Researcher: The target is the UPF0125 protein SAMN02745664_10185 from Moraxella cuniculi, or possibly one domain of it: MRISVACVTADLQQYYTELDLAVGATIYEALLATGWLDDAKFADFATWCVQNRTNEPNHKAWRVGIFSQKKRLDTPLAEGDRVEIYRPLNIEPMAKRKALSKKSRSERS

The starting design is a 70-residue minibinder: SKDEMLEAMAEELLEEYKVAAKRGMSAKDFIIDQYEKISPEELTEESKRELLGIAYVKFVVYDAERKKQQ

The predicted pose of the binder on its target:
Amino acid sequence: MRISVACVTADLQQYYTELDLAVGATIYEALLATGWLDDAKFADFATWCVQNRTNEPNHKAWRVGIFSQKKRLDTPLAEGDRVEIYRPLNIEPMAKRKALSKKSRSERS
Amino acid sequence: SKDEMLEAMAEELLEEYKVAAKRGMSAKDFIIDQYEKISPEELTEESKRELLGIAYVKFVVYDAERKKQQ
């Protein structure tokens, strides 16, 4: 069963991978199979996943779903499903940095 | 609902991103530009950050699918 997983982090990092999983595998099993949950960068997300493994989709801190629909983490996957992981972005530091760069170029004197 | 509104807005941003991406703009740069464009009167700061998270993951998927076809 071929599955894709896409993730964006609050600091604007991008992750994408494709997995071959056993028929009947769940969203949570796909997340484990990515290997991302072992990275310190994902420690908060990994904890959140364990705490919410069988909860209804109440994904405020992290949003996990399939094709733009929030799903329970114990939802079985189908061939070709795409798991999507995102959270509110922390853009102000990046937007401020970019604005300063543009301003410097504009002021060239 | 708020979630449905934000999903609809993110789908619109994806269509705009597809155009910008063909002109060479990165997903990250497009997200930063959109953050600067959306006024506080249109969306609260919290809703802007949520919207752009939804949109950004859609851009990652679009870019990945586009690369697979090359």

Where do they meet?

Modeller: The binder's third helix lies across target strands carrying A6, V8, Q14, Y16 and Y86, with charged residues such as R63, K70 and R82 around them. Its second helix reaches the target's I91 and M94. The structures and the changes in binding are all computed, with nothing measured in the lab.

Researcher: What does V61L do? The binder's V61, on the third helix, rests against the target's R82.

Modeller: It scores above the start and becomes the best design so far. Leucine keeps R82, adds a backbone hydrogen bond to it, and reaches the target's A6, Y16 and E84. The longer side chain probably fills space that valine leaves empty.

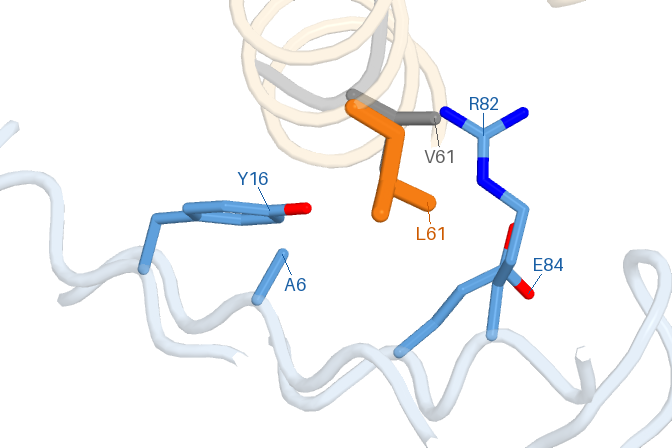
V61L, with the old side chain in gray, the new one in orange, and target residues A6, Y16, R82 and E84 in blue. Each close-up shows one of several predicted models, with close polar atoms joined by dashes; a bond that most other predictions lack is treated as absent in the text.

Researcher: What about G53A with V57A, on the same helix? G53 only grazes the target's V8, Y86, R87 and L89, while V57 packs against A6, V8, E84 and Y86.

Modeller: This mutant falls far below the best design so far. A53 presses on the target's Y86 and L89, and A57 retains only V8. Crowding at 53 or lost packing at 57 could each be responsible.

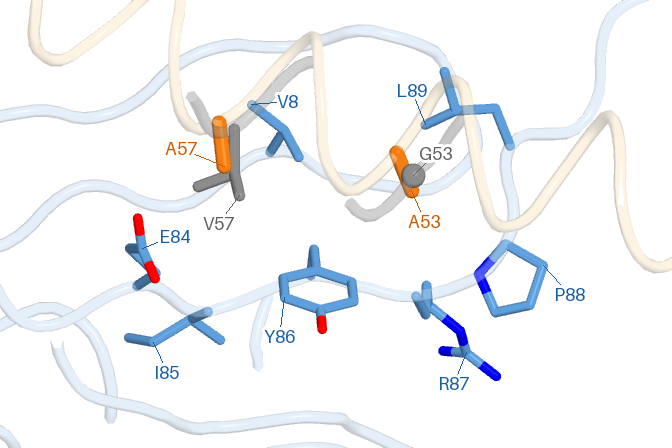
G53A and V57A near target residues V8, Y86 and L89.

Researcher: The binder's A64 sits against the target's Y16. How does A64V fare?

Modeller: It scores about level, so alanine stays. Valine meets the same tyrosine and finds no new partner, while the binder's V60 loses the target's A6. The extra bulk seems to buy nothing.

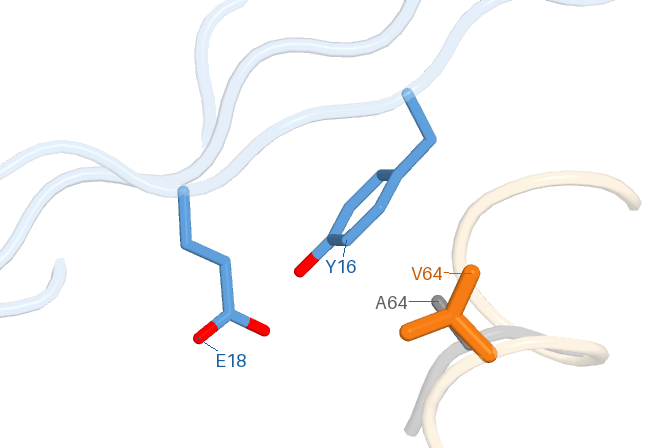
A64V beside the target's Y16 and E18.

Researcher: And K28G with K68R? K28, on the second helix, leans on the target's L12, and K68 forms a salt bridge with its E18.

Modeller: The pair scores below the best design so far and is dropped. Arginine keeps the bridge and hydrogen-bonds to the target's Y16, but glycine makes no lasting contact, and the binder's I32 and Y56 also lose contacts with L12. That loosening may be the cost, though the mutations aren't separated.

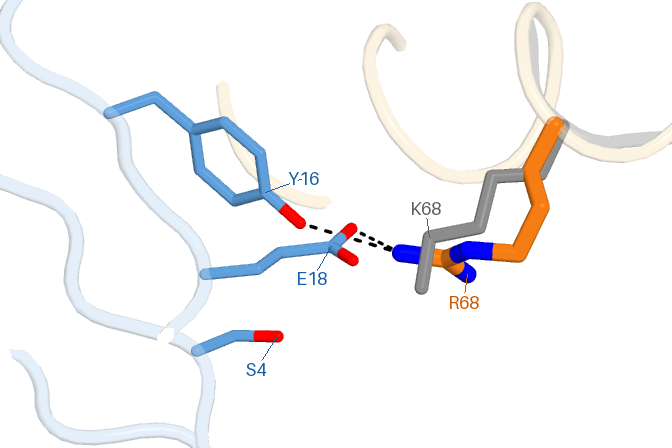
K68R with target residues S4, Y16 and E18.

Researcher: What happens with L61K and A64L? L61 lies among the target's A6, Y16, R82 and E84, and A64 touches Y16.

Modeller: The mutant lands far below the best design so far. Its placement on the target is too uncertain to read contacts from. A charge in leucine's niche or a bulky group against Y16 might each disrupt the fit.

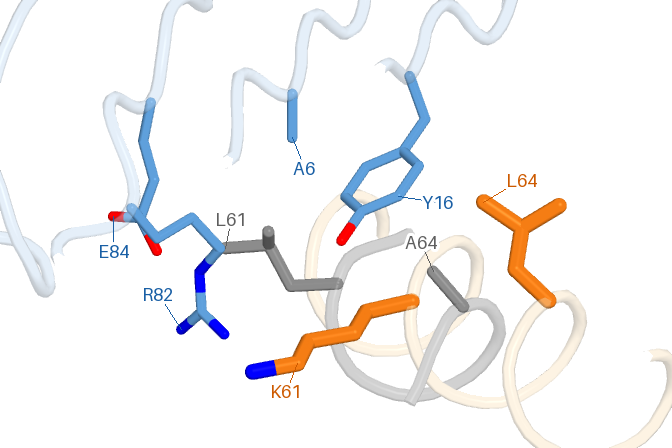
L61K and A64L with the target's A6, Y16, R82 and E84.

Researcher: How about A64T, where alanine meets the target's Y16?

Modeller: That scores below the best design so far. Threonine still touches Y16, and the binder's V60 loses the target's A6, just as with valine, so the contacts don't explain the difference. Since the two are similar in shape, the polar hydroxyl may be less welcome against the ring.

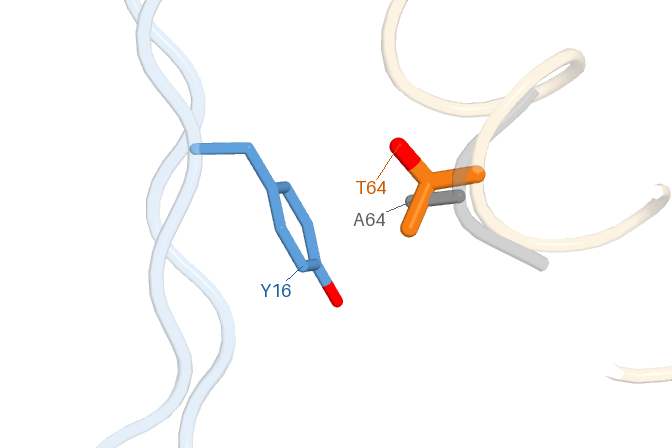
A64T next to the target's Y16.

Researcher: What do I54R and E65D do together? I54 packs against the target's Y86, and E65 now only brushes its R82.

Modeller: They score above the best design so far, and both are carried forward. D65 forms a salt bridge with the target's R82. R54 keeps Y86, as arginine's long stem can lie against a ring, although its charge comes near the target's positive K70. The bridge is a plausible source of the gain, but neither mutation is seen alone.

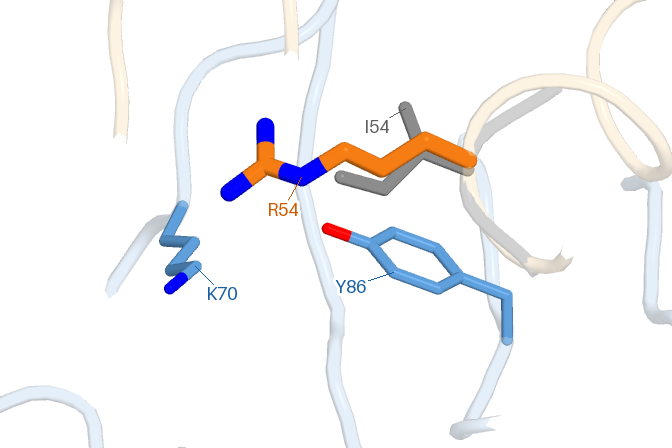
I54R with the target's K70 and Y86.

Researcher: And D33E with L61V? D33, on the second helix, has no stable partner at this stage, while L61 touches the target's A6, Y16, R82 and E84.

Modeller: This mutant comes in below the best design so far. E33 finds no partner either, and valine keeps only R82. The lost packing at 61 is the likelier cause.

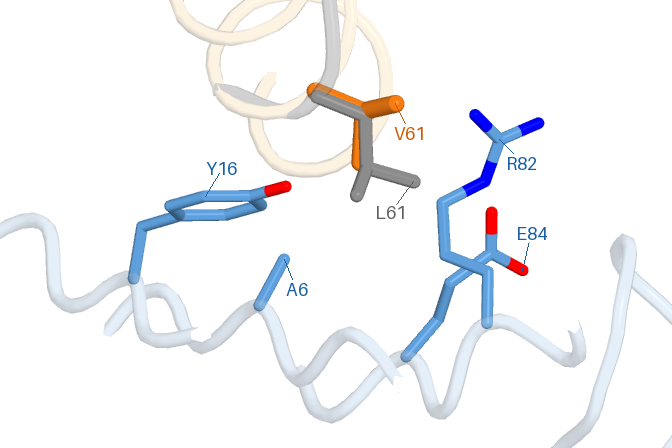
L61V among target residues A6, Y16, R82 and E84.

Researcher: What about E7T with E50D? E7, on the first helix, hydrogen-bonds to the target's S68, and E50, on the third, forms a salt bridge with its R63.

Modeller: The pair scores above the best design so far and takes its place. D50 preserves the bridge with a shorter side chain. T7 hardly reaches S68, but the binder's E11 takes over the hydrogen bond. An unfavorable approach between the binder's E45 and the target's E92 also disappears, though another arises between the binder's R54 and the target's R63. The contacts don't single out a cause.

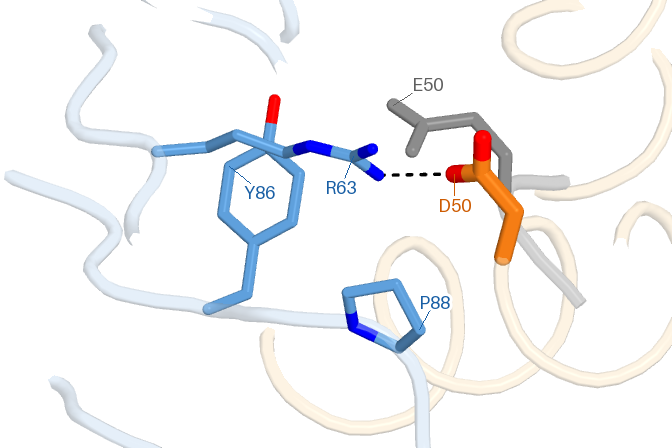
E50D near the target's R63, Y86 and P88.

Researcher: How does Y56L with L61V compare? Y56, on the third helix, packs against the target's V8, L12, Q14 and L89, and hydrogen-bonds to Q14 and the L12 backbone. L61 still touches A6, Y16, R82 and E84.

Modeller: It scores far below the best design so far. L56 holds on to the target's V8, L12 and L89 but loses Q14 and the hydrogen bonds, having no hydroxyl to offer. V61 again reaches only R82. The helix probably loses its grip at both spots.

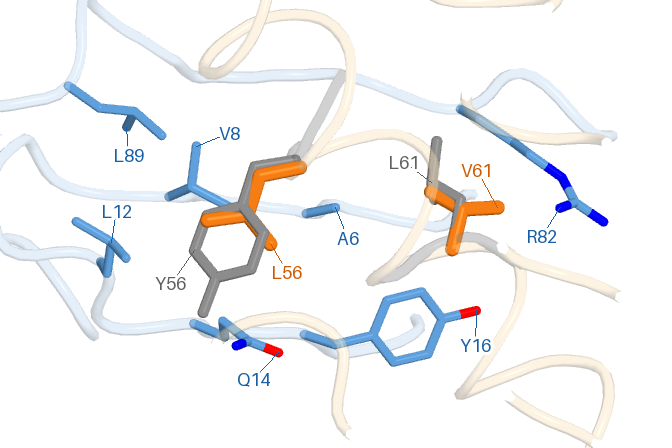
Y56L and L61V with the target's A6, V8, L12, Q14, Y16, R82 and L89.

Researcher: And L61V alone, changing that residue between the target's A6, Y16, R82 and E84?

Modeller: Below the best design so far, so leucine stays. Valine gives up A6, Y16 and E84, which supports the idea that reach matters here. The drop is smaller than with Y56L included, suggesting that the binder's tyrosine makes its own contribution.

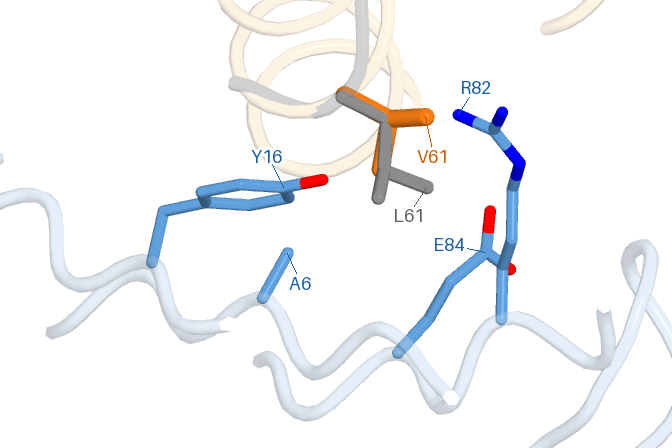
L61V with target residues A6, Y16, R82 and E84.

Researcher: The binder's I32, on the second helix, contacts the target's M94. What does I32V do?

Modeller: The score is essentially unchanged, and isoleucine is kept. Valine only skims the target's L12, I91 and M94. Close packing here appears to matter little, or is offset by small gains elsewhere.

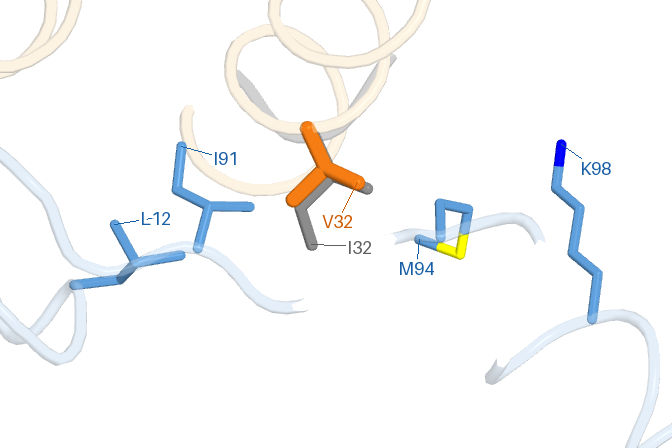
I32V near the target's L12, I91, M94 and K98.

Researcher: What about D3E with K58Y? D3, on the first helix, forms a salt bridge with the target's K70. K58, on the third, bridges to E84 and hydrogen-bonds to S68.

Modeller: Together they score below the best design so far. E3 keeps its bridge, and Y58 still bonds to S68, but a neutral tyrosine cannot pair its charge with E84. The binder's E11 also lets go of S68. I suspect the lost bridge, though D3E may share the blame.

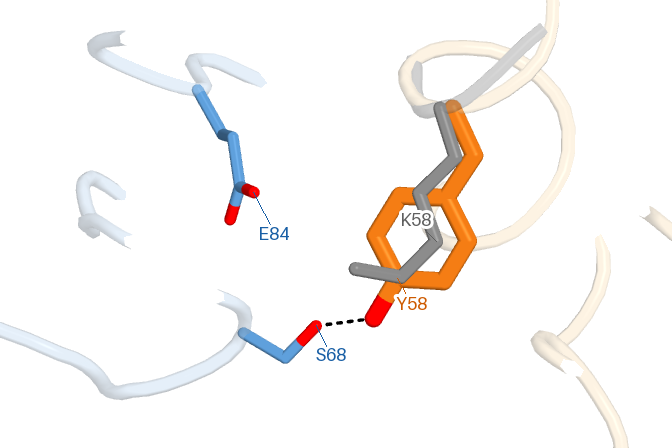
K58Y with the target's S68 and E84.

Researcher: And D3L with D50Q? These aspartates form salt bridges with the target's K70 and R63, respectively.

Modeller: That mutant also scores below the best design so far. L3 has no settled contact, and Q50 rests on the target's P88. Both bridges are gone, so this positive patch probably prefers acidic partners, though I can't say which matters more.

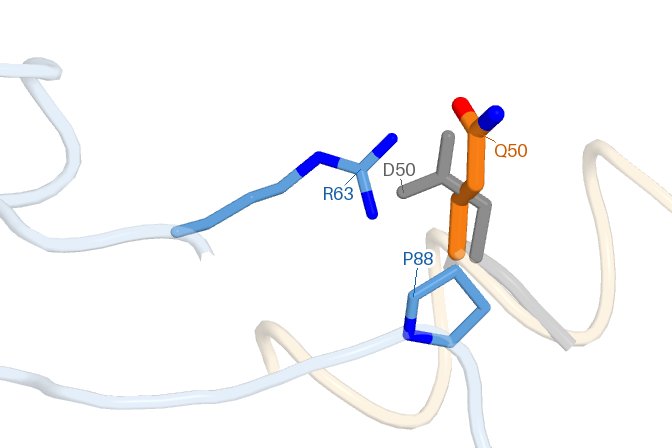
D50Q near the target's R63 and P88.

Researcher: What does G53R do? The glycine lies just within reach of the target's V8, Y86, R87 and L89.

Modeller: It puts the design far below the best so far. Arginine pushes against the target's Y86 and L89 and brings positive charge near R63. The binder's R49 loses its backbone hydrogen bond to L89, and D3 and E11 lose their partners. There seems to be little room here, which would also fit the mutant containing G53A.

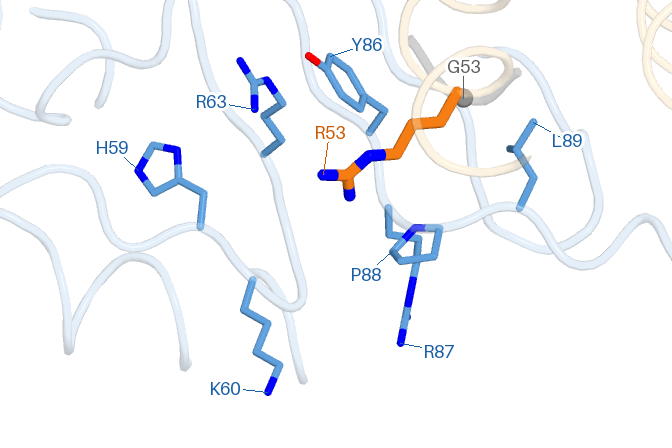
G53R among target residues R63, Y86, R87, P88 and L89.

Researcher: And E11A? That first-helix glutamate hydrogen-bonds to the target's S68.

Modeller: It scores about the same, so E11 stays. Alanine makes no persistent contact, while the binder's R49 gains a hydrogen bond to the target's N90. The bond from E11 looks dispensable, perhaps because the binder's K58 also engages S68.

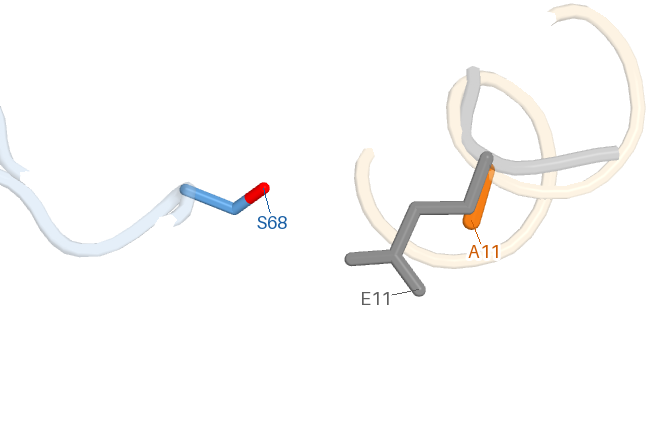
E11A beside the target's S68.

Researcher: Which design comes out best overall?

Modeller: The one carrying E7T, E50D, I54R, V61L and E65D. It scores far above the start, with a confidently predicted interface. Its sequence is: SKDEMLTAMAEELLEEYKVAAKRGMSAKDFIIDQYEKISPEELTEESKRDLLGRAYVKFVLYDADRKKQQ

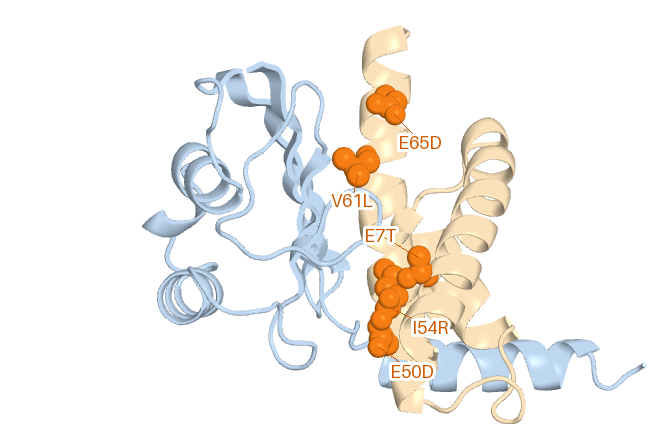
The final complex, with the target in pale blue, the binder in pale orange and side chains that differ from the start as orange spheres.

Researcher: So what does this target want from a binder?

Modeller: The predictions favor a helix fitted closely to the target's strands. The clearest preferences are leucine at binder position 61, long enough to reach the target's A6 and Y16, and tyrosine at 56, which combines packing with hydrogen bonds to L12 and Q14. Between them, V57 covers the target's A6, V8 and Y86, though its role is never isolated. Glycine suits 53, and a small nonpolar residue suits 64.

Around that core they favor complementary charges, on evidence from paired mutations: acids at binder positions 3, 50 and 65 facing the target's K70, R63 and R82, and lysine at 58 facing E84. Binder positions 11 and 32 look more forgiving. The predictions argue against bulk and positive charge at 53, threonine at 64, shorter side chains at 56 and 61, and giving up those salt bridges.